The target is eukaryotic translation initiation factor 5A from Penicillium brevicompactum.

Target sequence: MDLTDDKTTDRVVSKPVTALRKNGYVVIDERPGQIVEISRSGNEYHVVATDLATGAKLKATVADDENVDVPDVLRFDRQLLDCENGVISVRLDTGDAKDDIPLPTNEVGDRIKRLYKDEEKDVTVTFLAVMGEEIVFEGKENLQQG

Starting minibinder: PRSRIEIFRSMSPEEQEAFVAGLSGGSEEEFDRRYDALIEEAKEQLDWDAFFRLQDLASEYFAALAAQ

Predicted starting complex, target first:
């Protein structure tokens, strides 16, 4: 792990399955997922989630008296410094740059590239820190503050 | 005219806590319905500040209920 940023978390907390809610988080197959659907059948819960990093579908069946792992998810914003060759650079709280962050090959990555390169805007990138990973979650144009 | 999400963001932190707790209307099903609608509105507006704040508050609310 060569991360040198000032925001990380690998914290996971055990909680009763009955505490899970749609749009909350859960660990399935050692992956952090955001819950899309929870259904109950008898004494079991069927949980469907989307992998926060890959978008893959995650599923689990959990007895109603069992615990599940819930990852801690931290949100943080960074100023975009550069977007080139499929990677981005952002400014850390220290003032230093963090380089070579993969630009997502999805709508979020396309939006970041469009805003920064085509429209020449100041861009804020929102990251999620979860289970030792930093995930590019969104990008938006900065609003000026007076 | 102010949207529900715009109103939510104008609240103090304490008002936001009370707002989310008040979504229940007396049942978890009502809470889930109202909460889901607000989350979807925040997503549609690309208002990620509101999205994550609502998410944090809902998590805290249910954690507090479980501790009772």
């Amino acid at each position: 792990m060569d991360l040198t940023d000032d925001k990380t978390t690998d914290r996971v907390v055990s909680k009763p399955v009955t505490a899970l809610r749609k749009n909350g988080y859960v660990v399935i197959d050692e992956r952090p997922g955001q819950i899309v659907e929870i259904s109950r059948s008898g004494n079991e819960y069927h949980v469907v989630a989307t992998d926060l990093a890959t978008g893959a579908k995650l599923k689990a069946t959990v007895a109603d008296d069992e615990n599940v792992d819930v990852p801690d998810v931290l949100r943080f914003d960074r100023q975009l410094l550069d977007c080139e060759n499929g990677v981005i650079s952002v400014r850390l709280d220290t003032g230093d740059a963090k380089d070579d962050i993969p630009l997502p090959t999805n709508e979020v990555g396309d939006r970041i590239k469009r805003l920064y390169k085509d429209e020449e805007k100041d861009v804020t990138v929102t990251f999620l820190a979860v289970m030792g990973e930093e995930i590019v979650f969104e990008g938006k144009e900065n609003l000026q503050q007076g | 005219p102010r949207s529900r999400i715009e109103i939510f963001r104008s609240m103090s932190p304490e008002e936001q806590e009370a707002f989310v707790a008040g979504l229940s209307g007396g049942s978890e099903e009502e809470f889930d319905r109202r909460y889901d609608a607000l989350i979807e509105e925040a997503k549609e507006q690309l208002d990620w500040d509101a999205f994550f704040r609502l998410q944090d508050l809902a998590s805290e609310y249910f954690a507090a209920l479980a501790a009772q």

All structures and effects on binding here are computed rather than measured, so they are at best reasonable guesses.

The first step is Glu28Asp in binder helix 3, where the glutamate forms a salt bridge with target Arg21. With this swap, the target is predicted to be engaged about as well as before. The shorter aspartate makes no steady contact, so this bridge seems dispensable here. The starting sequence remains the working design.

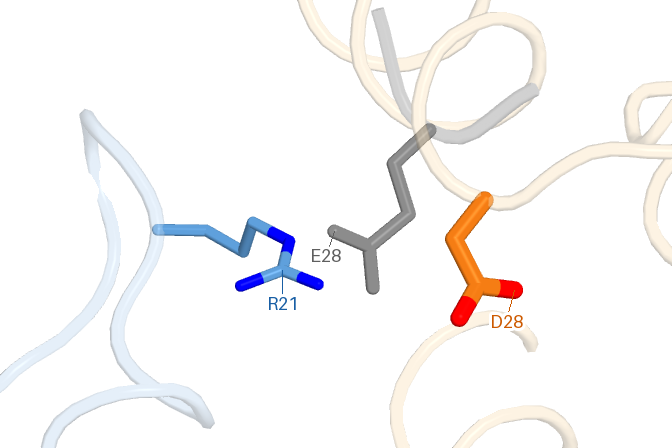
Glu28Asp beside target Arg21, with the old side chain gray, the new one orange and the target's residues blue. Dashes in these pictures mark polar contacts in a single prediction; the text goes by what most predictions agree on, which may be fewer bonds.

Next comes Gln55Ile in helix 4. The glutamine hydrogen-bonds to target Tyr25 and the backbone of target Asn23. The prediction is a gain in affinity. Isoleucine rests against both residues, while binder Phe62 gains contact with target Ala19 and binder Ala66 with target Pro16. Nonpolar packing may seat the helix better, and Ile55 is carried forward.

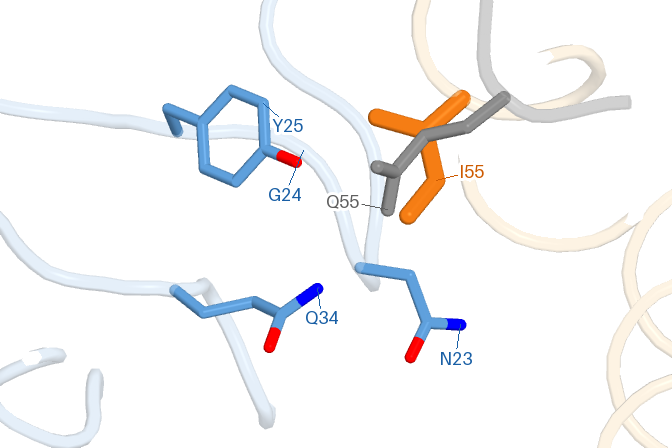
Gln55Ile with target Asn23, Gly24, Tyr25 and Gln34.

Ile55Thr and Phe62Asp arrive together. The isoleucine touches target Asn23 and Tyr25, and the phenylalanine target Ala19 and Arg21. Predicted binding falls. Thr55 only grazes Asn23, and Asp62 pairs with Arg21 while binder Glu28 loses its bridge. Reduced packing is a plausible cause, though neither swap can be blamed alone. Both are dropped.

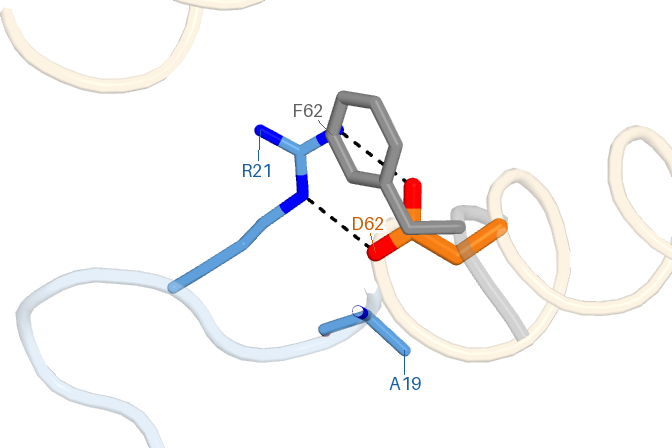
Phe62Asp with target Ala19 and Arg21.

Phe62Arg replaces the same ring against target Ala19 and Arg21. The target is predicted to be engaged far worse than by the working design. No reliable bound arrangement emerges, possibly because the new positive charge repels Arg21. Phe62 stays.

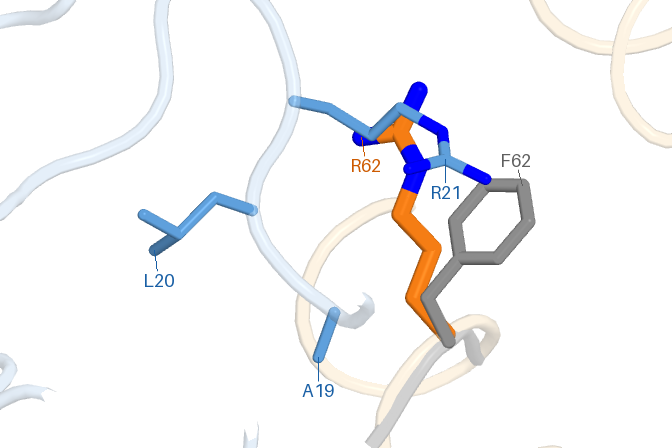
Phe62Arg laid onto the earlier design's pose, with target Ala19, Leu20 and Arg21.

Phe62Pro again exchanges the ring that touches target Ala19 and Arg21. Computed affinity is about unchanged, and the swap is not adopted. Proline hardly reaches Arg21, but binder Phe31, Ala63 and the backbone of Tyr61 now contact that arginine. These additions may offset the loss of other contacts, including those with target Lys15 and Pro16.

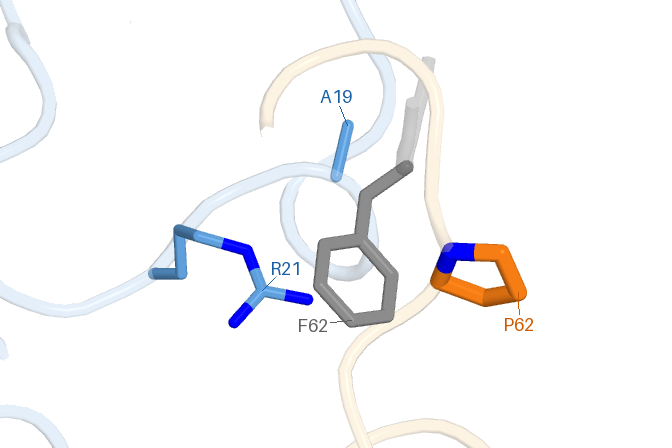
Phe62Pro with target Ala19 and Arg21.

Phe52Gln changes a helix 4 residue that sits among target Tyr25, Arg75, Leu128 and Phe137. With it in place, modelled binding falls steeply. The binder can no longer be placed with confidence. A polar amide is probably a poor substitute for a ring in this largely hydrophobic patch, and Phe52 is retained.

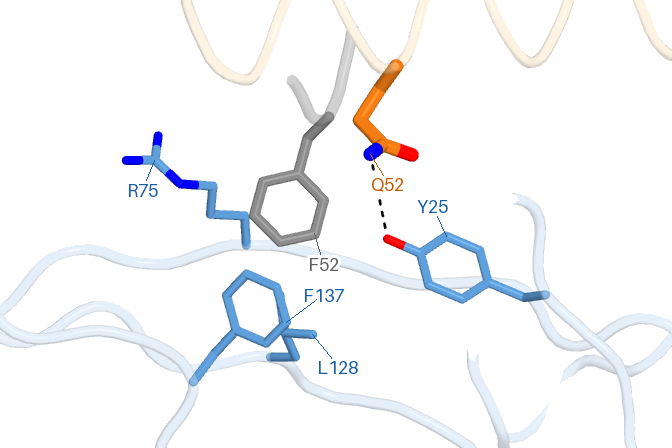
Phe52Gln with target Tyr25, Arg75, Leu128 and Phe137.

Glu28Met puts a neutral side chain where the glutamate pairs with target Arg21. The target is expected to be engaged worse than by the working design. Methionine only brushes the arginine. Since aspartate is tolerated without a steady bridge, nearby negative charge may matter more than the bridge itself. Glu28 stays.

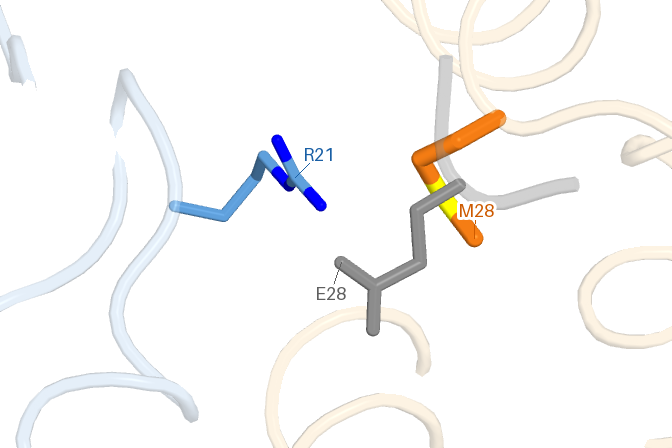
Glu28Met beside target Arg21.

Ile55Asn alters the residue lying against target Asn23 and Tyr25. The variant shows a computed loss in affinity and is set aside. Asparagine hydrogen-bonds to the Asn23 backbone but gives up Tyr25, which both isoleucine and glutamine reach. That missing contact may account for the loss.

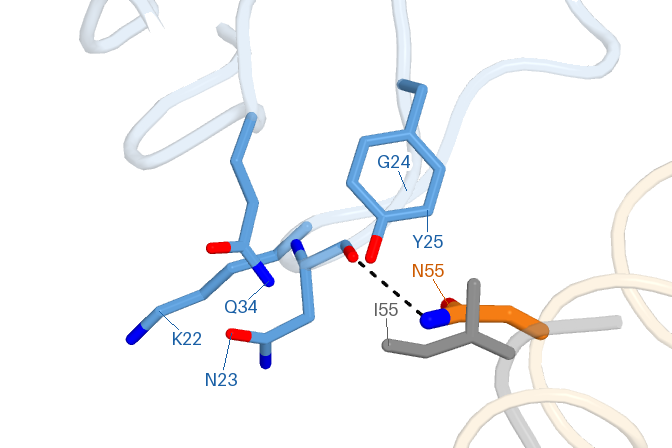
Ile55Asn with target Lys22, Asn23, Gly24, Tyr25 and Gln34.

The next step combines Glu28Asp, at the bridge to target Arg21, with Phe52Glu, at the ring touching target Tyr25, Arg75, Leu128 and Phe137. Predicted binding drops sharply, and no dependable complex emerges. Glu28Asp alone is neutral, which points to Phe52Glu. Burying a charge there is probably costly even with Arg75 nearby. Neither swap is kept.

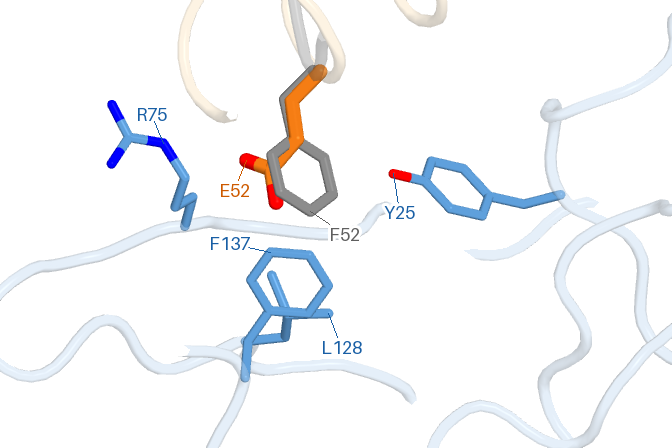
Phe52Glu laid onto the earlier design's pose, with target Tyr25, Arg75, Leu128 and Phe137.

Phe62Leu puts an aliphatic side chain where the ring meets target Ala19 and Arg21. The target is predicted to be engaged better than by the working design. Leucine preserves both contacts, and binder Glu60 gains a salt bridge with target Lys15. The smaller hydrophobic residue may let helix 4 settle more comfortably. Leu62 is carried forward.

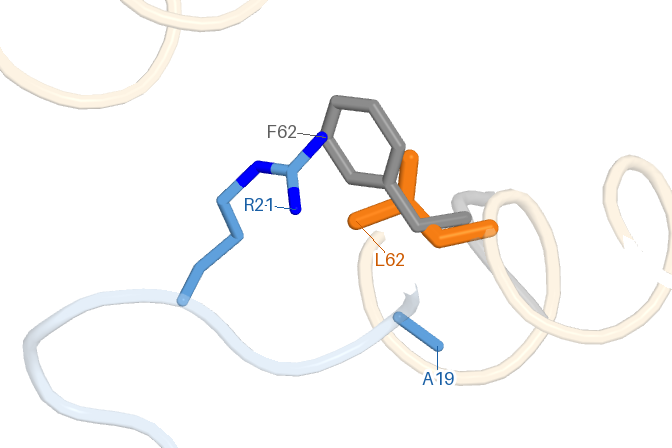
Phe62Leu with target Ala19 and Arg21.

Leu46Met lies in the loop between binder helices 3 and 4, where leucine just reaches target Lys140. The result is a predicted gain in affinity. Methionine lies against target Glu138 and Lys140 and adds a backbone hydrogen bond to the lysine. Its longer, unbranched chain probably fits this surface better, and it joins the working design.

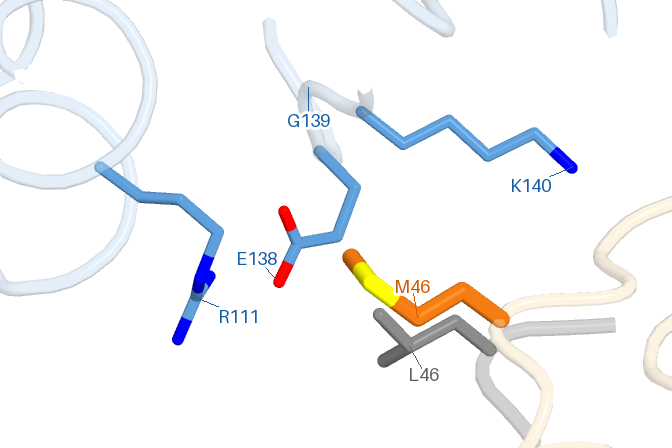
Leu46Met with target Arg111, Glu138, Gly139 and Lys140.

Ile55Gln restores the starting residue where isoleucine contacts target Asn23 and Tyr25. Modelled binding falls a long way. Glutamine recovers its hydrogen bonds, and binder Glu40 and Lys43 add bonds to Asn23. However, binder Phe52, Ser59 and Leu62 lose target Tyr25, Lys15 and Ala19, respectively. Those losses along helix 4 may outweigh the polar gains, and the swap is not taken.

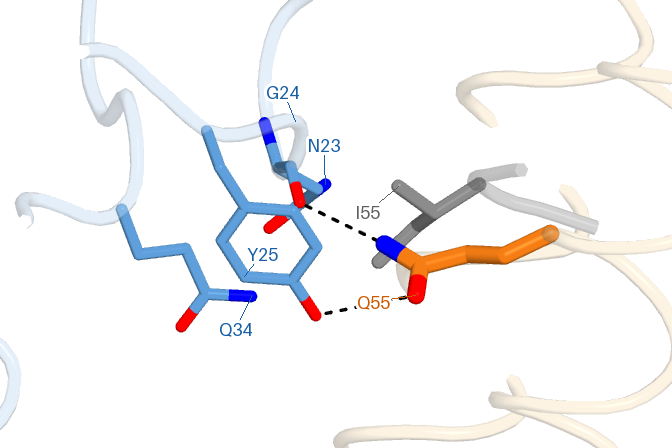
Ile55Gln with target Asn23, Gly24, Tyr25 and Gln34.

Glu28Lys reverses the charge of the residue bridging to target Arg21. The target is predicted to be engaged far worse than by the working design. Lysine sits close to the arginine and presumably repels it, consistent with a preference for acid at this position. Glu28 is retained.

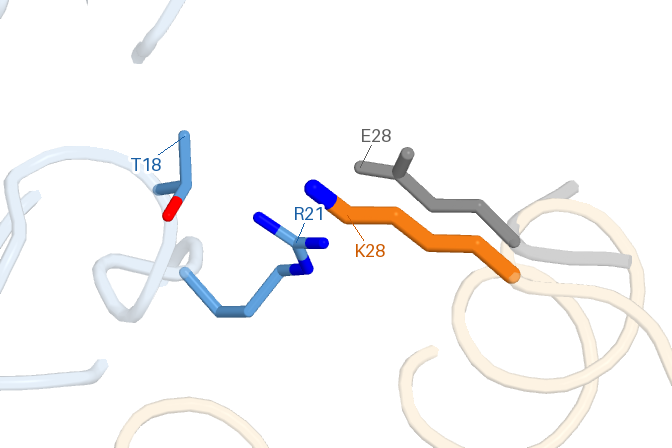
Glu28Lys with target Thr18 and Arg21.

Ile55Gln is now paired with Ala63Val. The isoleucine touches target Asn23 and Tyr25, and the alanine, further along helix 4, touches target Lys15. The pair gives a computed gain in affinity. Gln55 hydrogen-bonds to Tyr25 and the Asn23 backbone, and Val63 rests against Lys15. Binder Glu40 and Lys43 again bond to Asn23, and binder Tyr35 meets target Arg21.

This time the helix 4 contacts lost with Ile55Gln alone survive, so valine's extra bulk may steady the helix in a position that suits glutamine. Its value beside Ile55 is untested. Both swaps enter the working design.

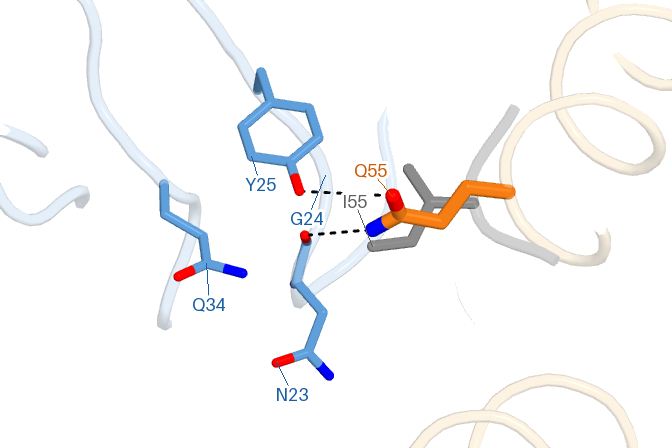
Ile55Gln with target Asn23, Gly24, Tyr25 and Gln34.

Val63Pro changes the residue resting against target Lys15. With it in place, predicted binding falls heavily. Proline makes no lasting contact, binder Ser59 loses its bond to Lys15, and binder Asp49 ends up near the like-charged target Asp77. Proline may distort the helix here, although it is tolerated at binder position 62 in an earlier design. Val63 stays.

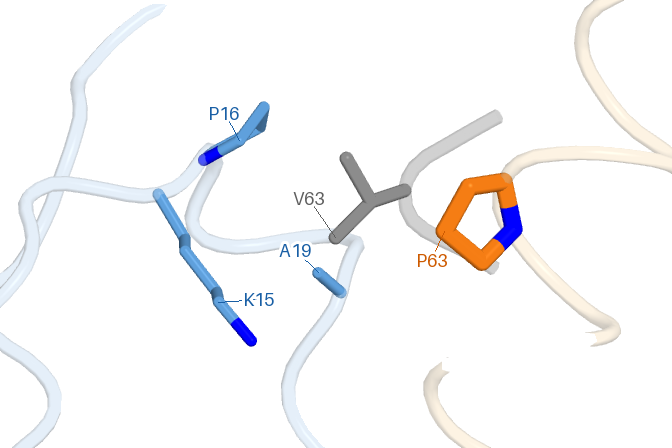
Val63Pro with target Lys15, Pro16 and Ala19.

Asp32Glu lengthens a helix 3 residue that both lies against target Arg21 and forms a salt bridge with it. Modelled engagement is far worse than for the working design. Glutamate scarcely contacts the arginine, binder Ile39 loses target Asn23, and binder Gln55 loses target Tyr25. The charge is unchanged, so this site appears to need aspartate's shorter reach. Asp32 is kept.

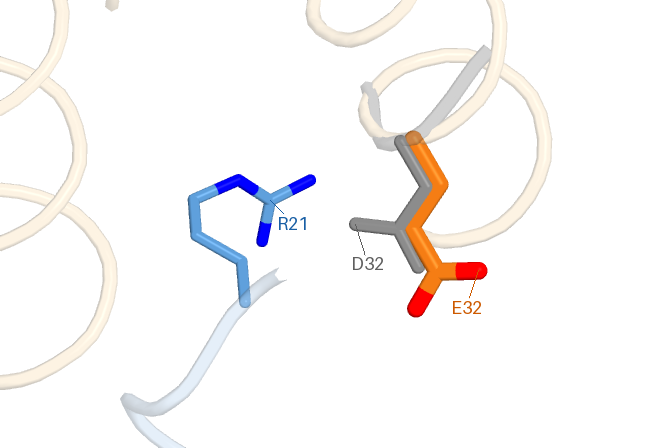
Asp32Glu beside target Arg21.

Val63Ile adds a carbon to the side chain touching target Lys15. The prediction is a loss in affinity, so valine remains. Isoleucine still meets Lys15, and the contacts do not explain the difference.

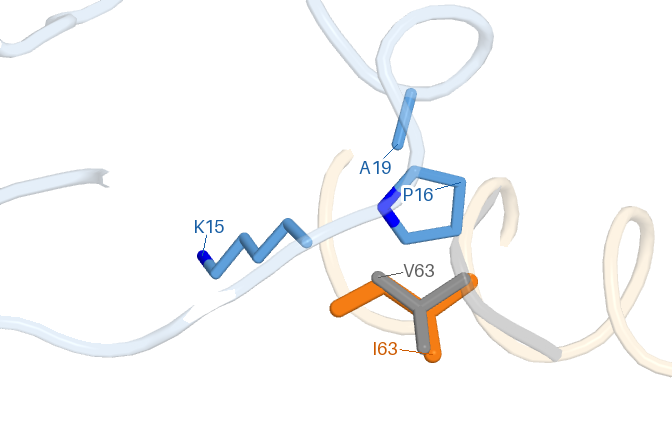
Val63Ile with target Lys15, Pro16 and Ala19.

Phe31Ser replaces a helix 3 ring that only skims target Arg21. Computed binding falls sharply, and the swap is dropped. Serine has no steady target contact, and binder Glu28, Trp48 and Ser59 lose target Arg21, Arg75 and Lys15, respectively. Such scattered losses suggest that the ring supports the binder's own fold.

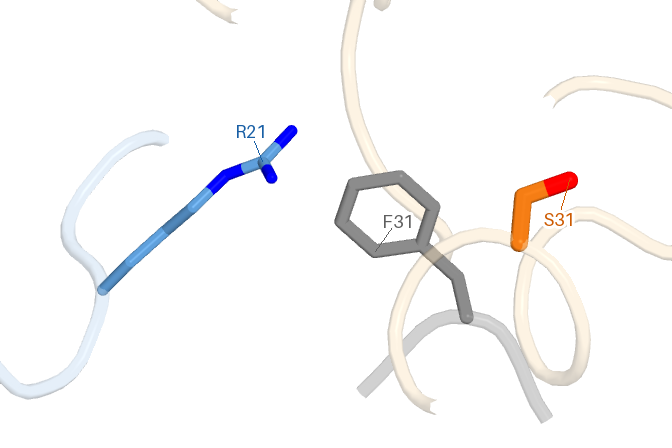
Phe31Ser beside target Arg21.

The best design overall carries Leu46Met, Phe62Leu and Ala63Val, with position 55 back at glutamine. It is predicted to bind far better than the start, and its interface is modelled with confidence.

Final sequence: PRSRIEIFRSMSPEEQEAFVAGLSGGSEEEFDRRYDALIEEAKEQMDWDAFFRLQDLASEYLVALAAQ

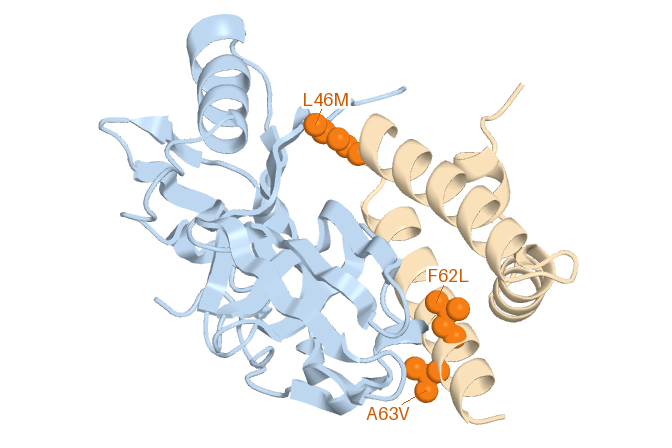
The final complex, with the target pale blue, the binder pale orange and the side chains that differ from the start as orange spheres.

The predictions favor a binder that keeps Phe52 in the patch formed by target Tyr25, Arg75, Leu128 and Phe137, with Met46 reaching target Arg111 and Lys140. Around target Arg21 they favor negative charge, with an acid at binder position 28 and the short aspartate at 32, while Phe31 probably provides structural support. Further along helix 4, moderately sized hydrophobic residues do best: Leu62 against target Ala19 and Arg21, and Val63 against target Lys15.

Binder position 55 fares best when it reaches both target Asn23 and Tyr25, but the choice depends on context. Isoleucine is preferred with Ala63, while glutamine with Val63 does better still. Binder Ile39, Glu40, Lys43 and Phe51 also surround target Asn23, and binder Trp48 and Asp49 meet target Arg75, though no swap tests these positions.

The predictions argue against polar or charged replacements for binder Phe52, positive charge at 28 or 62, a longer acid at 32, serine at 31, and proline or isoleucine at 63.